Engineer: What surface of the target does this binder cover?

Analyst: The target is an arsenate reductase from Clostridiaceae, and the binder, a nanobody, starts on a patch of strands, acidic loops and helices that runs to the C-terminus. Every structure and binding outcome here is predicted, not measured.

Engineer: The target sequence is: MKKDQLTLYAYSRCSTCRKAMAWLDAHDIAYEVEEILDNPPTTTLFHHWLEAQGVALSSLYNSSGEKYRELRMKDRIPTLSLEEQVALLASHGKLVKRPLLTDGNEVLVGFKEPQWAQALLESHS

The starting nanobody, numbered sequentially rather than by an antibody scheme, is: EVQLVESGGGLVQAGESLRLSCAASGSSFPLREMGWYRQPPGKQREGVAAIEIDGSIEYAESVKGRFAISKANAKNTVYLQMNSLRPEDTAVYYCKVRRFLANYWGQGTQVTVSS

Here is the predicted structure of the unmutated complex.
């Protein structure tokens, strides 16, 4: 990950991902796109978000998606270790919630305009 | 969201030391960039010390060798150890962190160094 670079993990056929890209472009925010189906976040990056940044594991699943249902993840998750779940997320891009916007340390999960505006447009004191 | 609380300021004599603390809430450590700025009377705010997520540290030339920045991730706290204080170090000291593209500032703590 390049220093100070934003990476958007997105799926080209996802309408929410397209809305996020349009919003970023409209505000002149620089970012690179990774196609989440081909290049999902690495296991190292998932572990960092979960363990160092306190992201909820449940928030990282695309729980309404076809892959989640196909793998019967609702029933499997209670029996899987953290490491096993991260391995599944890193190997199945359709299983991952999208879009994800990261600076390599923190992540915004899903496009929520007020949350993104607070993180990307505002200075706070 | 992120809230920063500075403490440790006060009135000291030249040559003495102070340790500033900045406790962060509403965010997990590590943060991408954490640092200390100061605003001397009648002057613009200036950078003092910064620590990056990778551990690299930068200091303003005027404080090198006298000030040390450090952090305690388990306590969500960043510190500034200020040794060999001089009257020209008198300022309001501000903690600053950056999350994504947003900057968060503390309210500031006064440091006054008498001759």
């Amino acid at each position: 990950m390049k220093k100070d670079q934003l990476t958007l993990y997105a799926y080209s056929r996802c309408s929410t991902c397209r809305k996020a890209m349009a919003w970023l472009d409209a505000h002149d925010i620089a970012y690179e796109v990774e196609e989440i189906l081909d290049n999902p976040p690495t296991t190292t990056l998932f572990h960092h978000w979960l363990e160092a940044q306190g992201v909820a594991l449940s928030s990282l699943y695309n729980s309404s998606g076809e892959k989640y249902r196909e793998l019967r993840m609702k029933d499997r998750i209670p029996t899987l270790s953290l490491e096993e779940q991260v391995a599944l997320l890193a190997s199945h891009g359709k299983l991952v919630k999208r879009p994800l916007l990261t600076d390599g340390n923190e992540v915004l999960v899903g496009f929520k305009e007020p949350q993104w505006a607070q993180a990307l447009l505002e200075s706070h004191s | 969201e992120v809230q920063l609380v500075e403490s440790g300021g006060g009135l000291v004599q030249a040559g003495e030391s102070l340790r500033l603390s900045c406790a962060a809430s509403g965010s997990s450590f590590p943060l991408r960039e954490m640092g200390w700025y100061r605003q001397p009377p009648g002057k613009q705010r200036e950078g003092v010390a910064a620590i990056e997520i990778d551990g690299s540290i930068e200091y303003a030339e005027s404080v090198k060798g006298r000030f040390a920045i450090s952090k305690a991730n388990a306590k969500n706290t960043v510190y500034l150890q200020m040794n060999s204080l001089r009257p020209e170090d008198t300022a309001v000291y501000y903690c600053k962190v950056r999350r994504f593209l947003a900057n968060y500032w503390g309210q500031g703590t006064q440091v006054t160094v008498s001759s």

Would you expect its CDR2 mutation I53N to help it engage the target?

Analyst: No, it should hinder engagement greatly. Ile53 rests against the target's Asn105, and with the more polar asparagine no reliable pose emerges. That small contact hardly explains so large a drop.

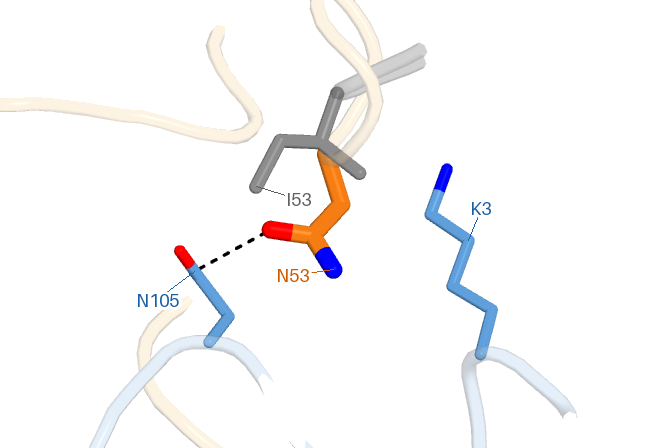
I53N near the target's Lys3 and Asn105, with the old side chain gray, the new one orange and target residues blue. The close-ups each come from a single predicted structure, whose polar contacts are dashed; the text counts only contacts that most of the models share.

Engineer: Good or bad for binding: F29Y, P30N and R32G together in CDR1?

Analyst: Bad, by prediction. Phe29 only grazes the target, but Pro30's backbone hydrogen-bonds to the target's Gln53 and Asn105, and Arg32 salt-bridges its Asp103. The variant has no clear pose, and blame can't be divided.

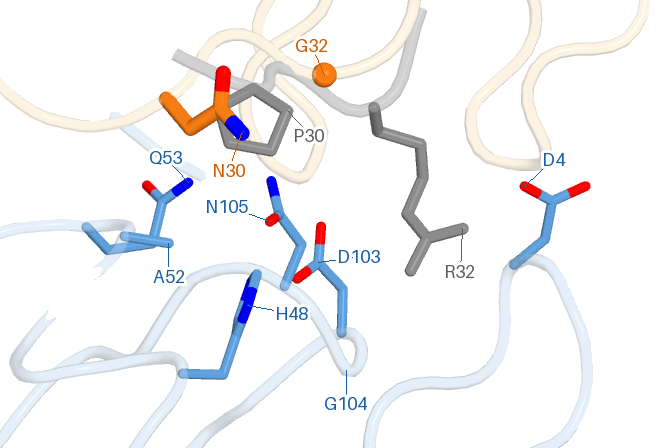
P30N and R32G overlaid on the earlier pose, near the target's Gln53, Asp103 and Asn105.

Engineer: Does F29Y alone make the association less stable?

Analyst: Yes, much less stable in the prediction, with no settled pose. Phe29 just brushes the target's Ala52 and Gln53, so the contacts don't explain why an added hydroxyl costs so much.

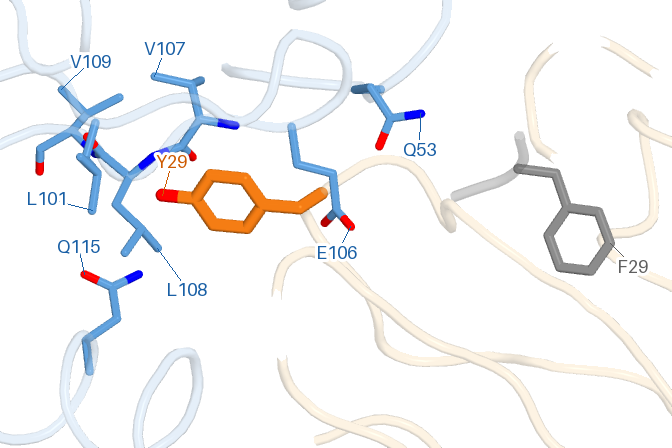
F29Y overlaid on the earlier pose, near the target's Gln53 and Val107.

Engineer: What happens to binding with only R32G?

Analyst: It likely falls sharply. Arg32 pairs with the target's Asp103 and hydrogen-bonds to its backbone. Glycine has no side chain to do either, which plausibly explains the uncertain pose.

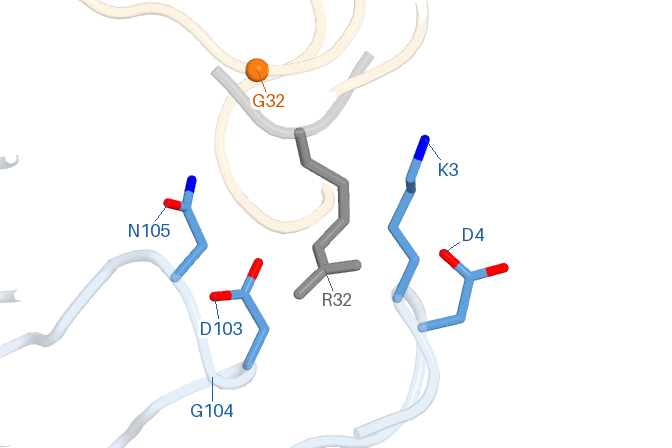
R32G near the target's Asp4, Asp103 and Asn105.

Engineer: Would you expect R32Y to help?

Analyst: No, it should hinder badly, again leaving no dependable pose. Tyrosine offers bulk but no positive charge for the target's Asp103, suggesting that size alone can't replace arginine.

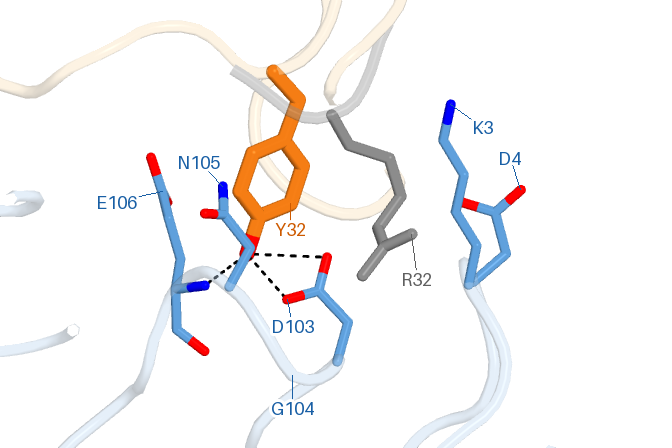
R32Y near the target's Asp103, Asn105 and Glu106.

Engineer: Good or bad: P30N with R99N and Y104T in CDR3?

Analyst: Predicted to be very bad, with no convincing placement. The variant gives up proline's rigidity, Arg99's salt bridge to the target's Glu106 and the ring lying against its His124. Any of these could matter.

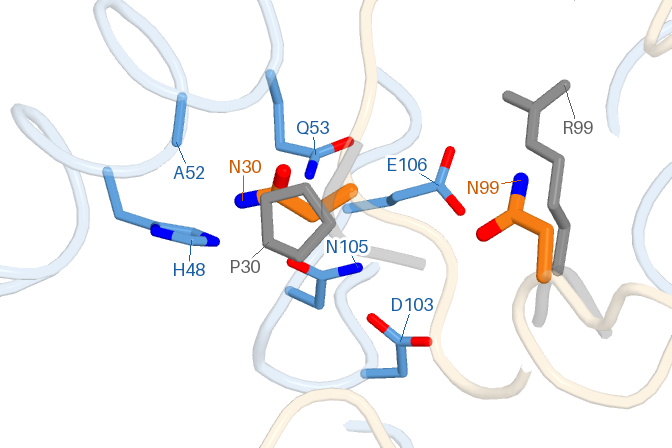
P30N and R99N overlaid on the earlier pose, near the target's Gln53, Asn105 and Glu106.

Engineer: Do F29Y, I53N and N103E together destabilize the association?

Analyst: Yes, it is predicted to be far less stable, and the pose is unresolved. The first two each hurt alone. The binder's Asn103 meets the target's His124 backbone to backbone, and glutamate's own effect can't be separated.

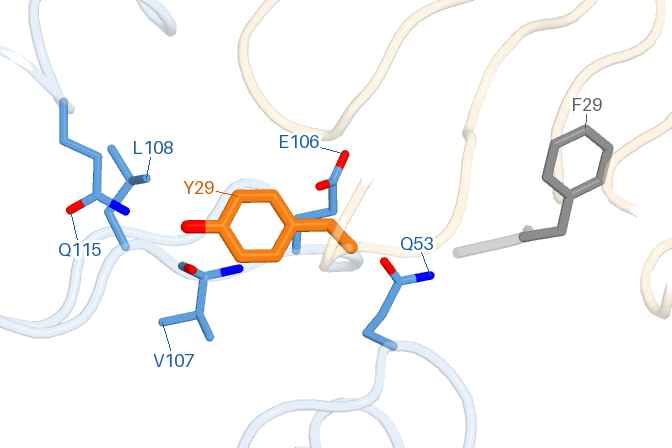
F29Y overlaid on the earlier pose, near the target's Gln53, Val107 and Leu108.

Engineer: What happens to binding with I53N, R99F and L101R?

Analyst: It likely goes up, and this becomes the running best. The pose shifts. Position 99 trades its salt bridge for a ring against the target's Leu108, Gln115, Gln118 and Ala119, plausibly covering nonpolar surface. Arg101 keeps leucine's backbone bond to the target's Ala119 and reaches its Leu6 and the backbone of Asp4. The binder's Asn53 hydrogen-bonds to the target's Gln53 and Glu106. Since I53N hurts alone, context seems to matter, but no single mutation can take the credit.

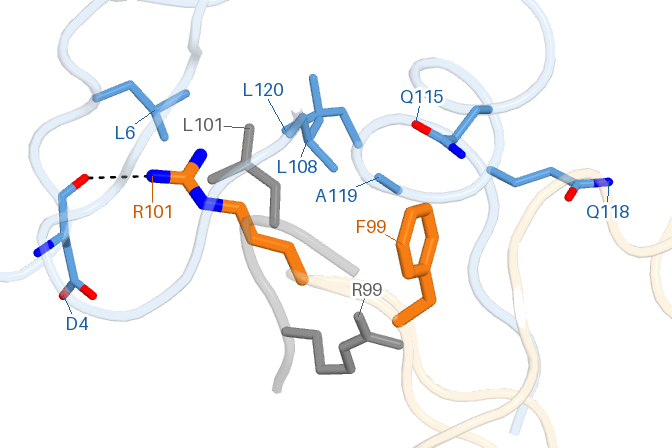
L101R and R99F near the target's Asp4, Leu6, Leu108 and Ala119.

Engineer: Would you expect P30N to help this new running best?

Analyst: No, it should hinder engagement severely, leaving no trustworthy pose. Pro30 now only skims the target's Gln115, so lost contacts don't account for it.

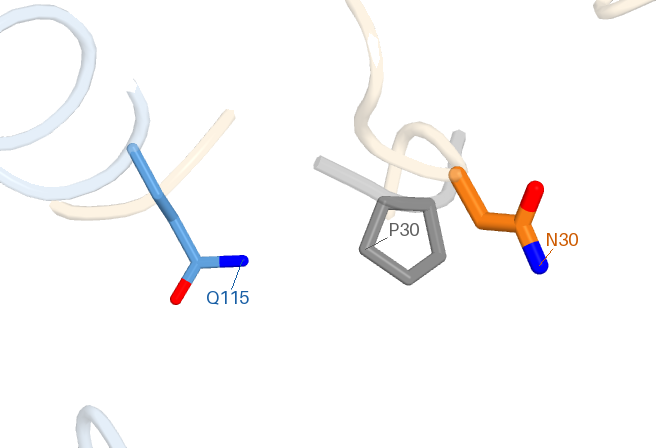
P30N overlaid on the earlier pose, near the target's Gln115.

Engineer: Good or bad: F29Y, P30N and L31F together?

Analyst: Good, as modelled, and all three carry forward. The pose moves again. Position 29 leaves the target's Gln118 to lie against its Gln53 and Val55, while Asn30 hydrogen-bonds to the backbones of its Ala52 and Gln53. Phe31 just grazes the target's Glu106, where leucine had no steady contact. P30N hurts alone, so the three may reshape CDR1 jointly.

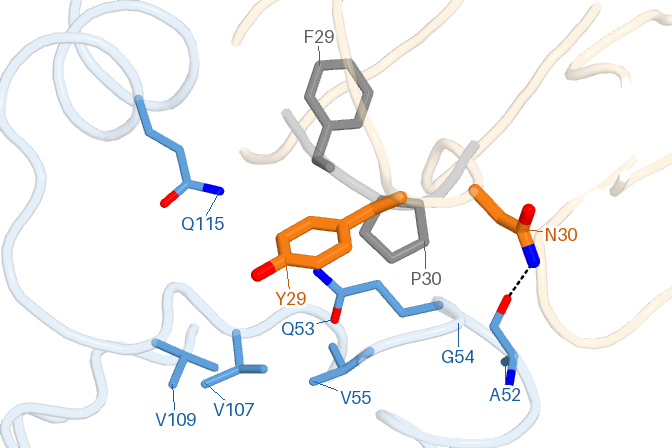
F29Y and P30N near the target's Ala52, Gln53 and Val55, with the old binder overlaid on the new pose.

Engineer: Do R32A, F99Y and N103D make the association less stable?

Analyst: Yes, it is computed to be less stable. Position 32 loses the target's Asn105, Tyr99 gains a hydrogen bond to its Gln115 but leaves Leu108, and the binder's position 103 loses its backbone bond to the target's His124. The new bond apparently doesn't repay those losses.

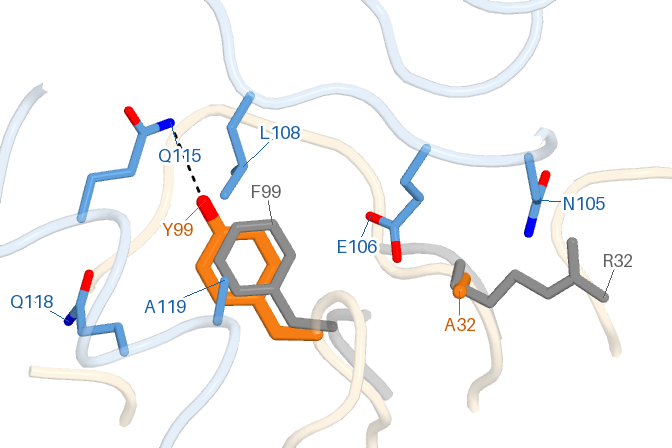
F99Y and R32A near the target's Asn105, Leu108 and Gln115.

Engineer: What happens to binding with F99V, F100T and N103H?

Analyst: It likely drops steeply, and no firm pose remains. Phe100 nestles among the target's Leu6, Val107, Leu108 and Ala119, beside Phe99. Smaller side chains probably leave that greasy patch underfilled, though N103H may contribute.

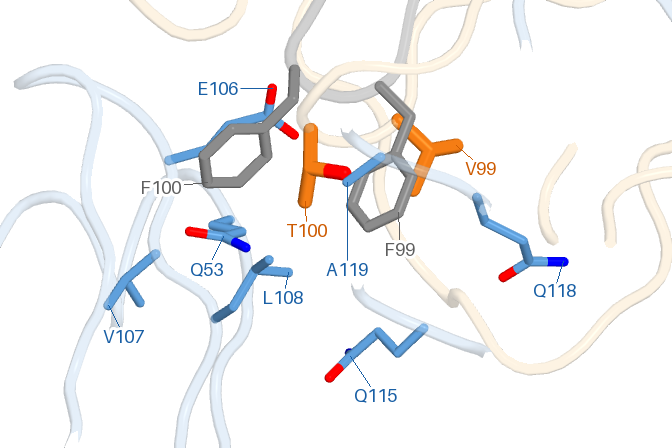
F100T and F99V overlaid on the earlier pose, near the target's Val107, Leu108 and Ala119.

Engineer: Would you expect A102V in CDR3 to help?

Analyst: Yes, it should help, and it joins the running best. Alanine only brushes the target's C-terminal stretch, whereas valine sits against its Ala119, Leu120 and Leu121. The extra methyl groups seem to suit that nonpolar surface.

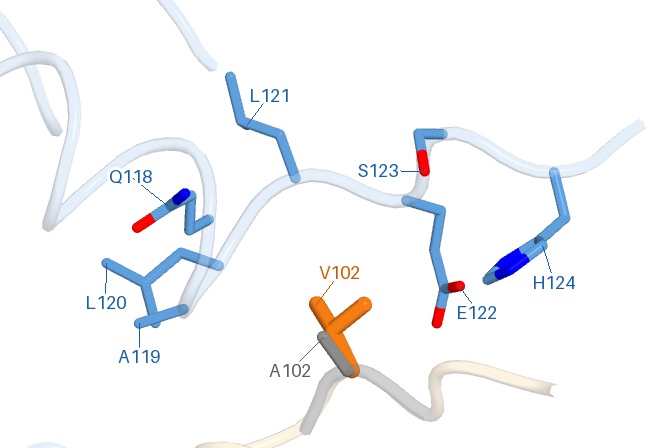
A102V near the target's Ala119, Leu120 and Leu121.

Engineer: Good or bad: R32K, N53S and R101L?

Analyst: Very bad in the prediction, with no assured pose. In the running best, Arg32 bridges the target's Asp4 and Asp103, Asn53 hydrogen-bonds to its Asn105, and Arg101 lies on its Leu120. Lysine keeps the charge but perhaps not arginine's geometry, though the cause isn't isolated.

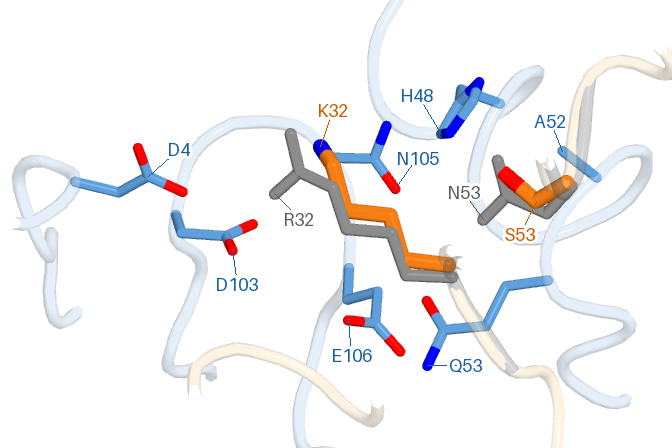
R32K and N53S overlaid on the earlier pose, near the target's Asp4, Asp103 and Asn105.

Engineer: Do G26H, F99N and F100R destabilize the association?

Analyst: Yes, it should be far less stable, and no clear pose forms. Gly26 in CDR1 scarcely meets the target's Gln118. The likelier trouble is putting polar and charged groups where two rings cover the target's Leu108 and its neighbours.

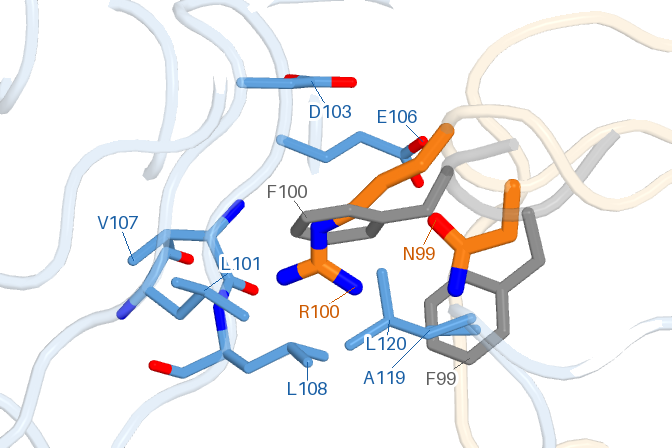
F100R and F99N overlaid on the earlier pose, near the target's Val107, Leu108 and Ala119.

Engineer: What happens to binding with R98Y in CDR3?

Analyst: It likely plunges, with the pose left uncertain. Arg98 salt-bridges the target's Asp4, which neutral tyrosine can't do, so that pairing looks important.

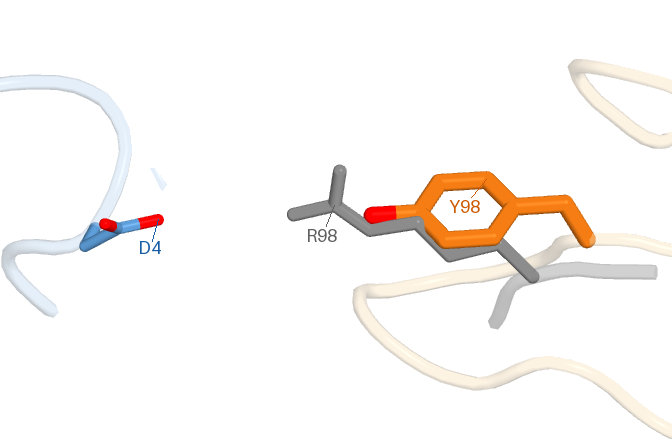
R98Y near the target's Asp4.

Engineer: Would you expect Y29H, R98N and N103T to help?

Analyst: No, they should hinder engagement greatly. His29 keeps the target's Gln53 but loses its Val55, and Asn98 gives up the Asp4 salt bridge, merely grazing the target's Glu106. The binder's position 103 has no steady contact either way. The result is consistent with position 98 needing its charge.

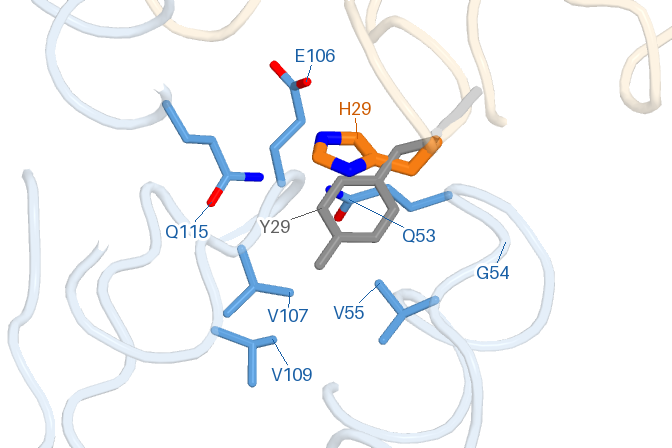
Y29H near the target's Gln53 and Val55.

Engineer: Good or bad: R32S, N53G and F99Y?

Analyst: Predicted to be very bad. Ser32 hydrogen-bonds to the target's Glu106 but loses both salt bridges, Gly53 drops the bond to its Asn105, and Tyr99 again leaves its Leu108. The binder's Asn30 also loses its hydrogen bonds, so the damage appears to spread.

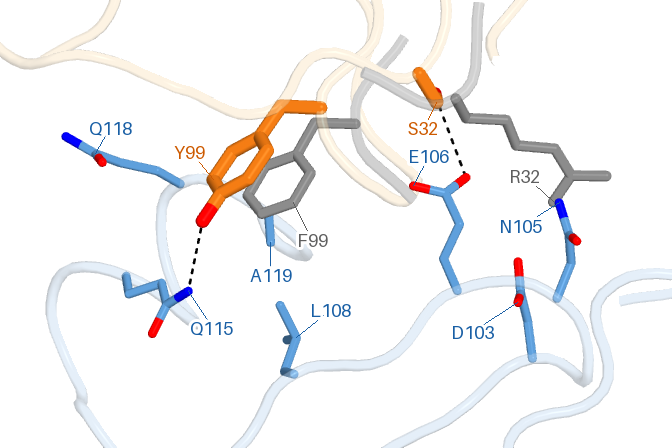
F99Y and R32S near the target's Asp103, Glu106 and Leu108.

Engineer: Do R98G, V102P and Y104G make the association less stable?

Analyst: Yes, far less stable as modelled, with no reliable pose. They remove the arginine paired with the target's Asp4, the valine against its Leu120 and Leu121, and the tyrosine bonded to its Gln118 backbone. Proline and glycines could also distort CDR3.

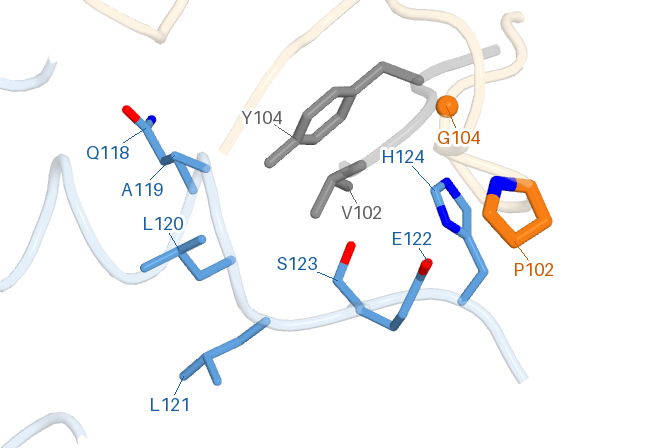
V102P and Y104G overlaid on the earlier pose, near the target's Gln118, Leu120 and Leu121.

Engineer: Which design is best overall?

Analyst: The one carrying F29Y, P30N, L31F, I53N, R99F, L101R and A102V. Its predicted binding is far better than the start's, with moderate confidence in the interface. Its sequence is: EVQLVESGGGLVQAGESLRLSCAASGSSYNFREMGWYRQPPGKQREGVAAIENDGSIEYAESVKGRFAISKANAKNTVYLQMNSLRPEDTAVYYCKVRFFRVNYWGQGTQVTVSS

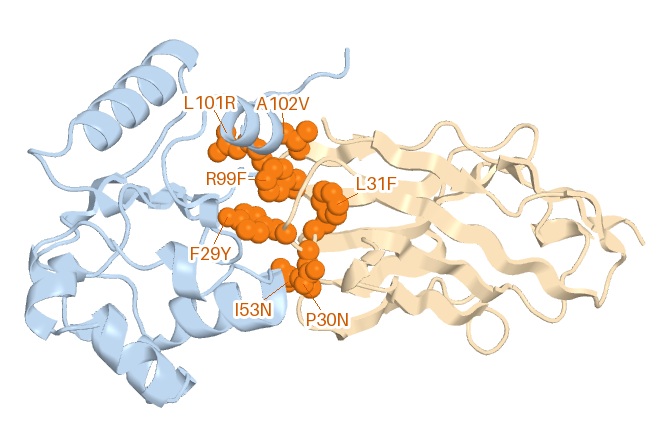
The final complex, with the target pale blue, the binder pale orange and the changed side chains as orange spheres.

Engineer: So what does this target want from a binder?

Analyst: The predictions favor a nonpolar CDR3 core with positive charge beside it. Phe99 and Phe100 cover the target's surface around Leu108 and Ala119, Val102 meets its Leu120 and Leu121, and Arg101 holds a backbone bond to its Ala119. Arg32 and Arg98 pair with the target's acidic Asp4, and Arg32 also with its Asp103. At the edge, Tyr29, Asn30 and Asn53 add packing and hydrogen bonds around the target's Ala52, Gln53 and Asn105, but they are favored only in combination, as each hurts when introduced alone.

The predictions argue against replacing Arg32 or Arg98. They also disfavor swapping Phe99 or Phe100 for smaller or more polar side chains, though that evidence comes from variants with several mutations.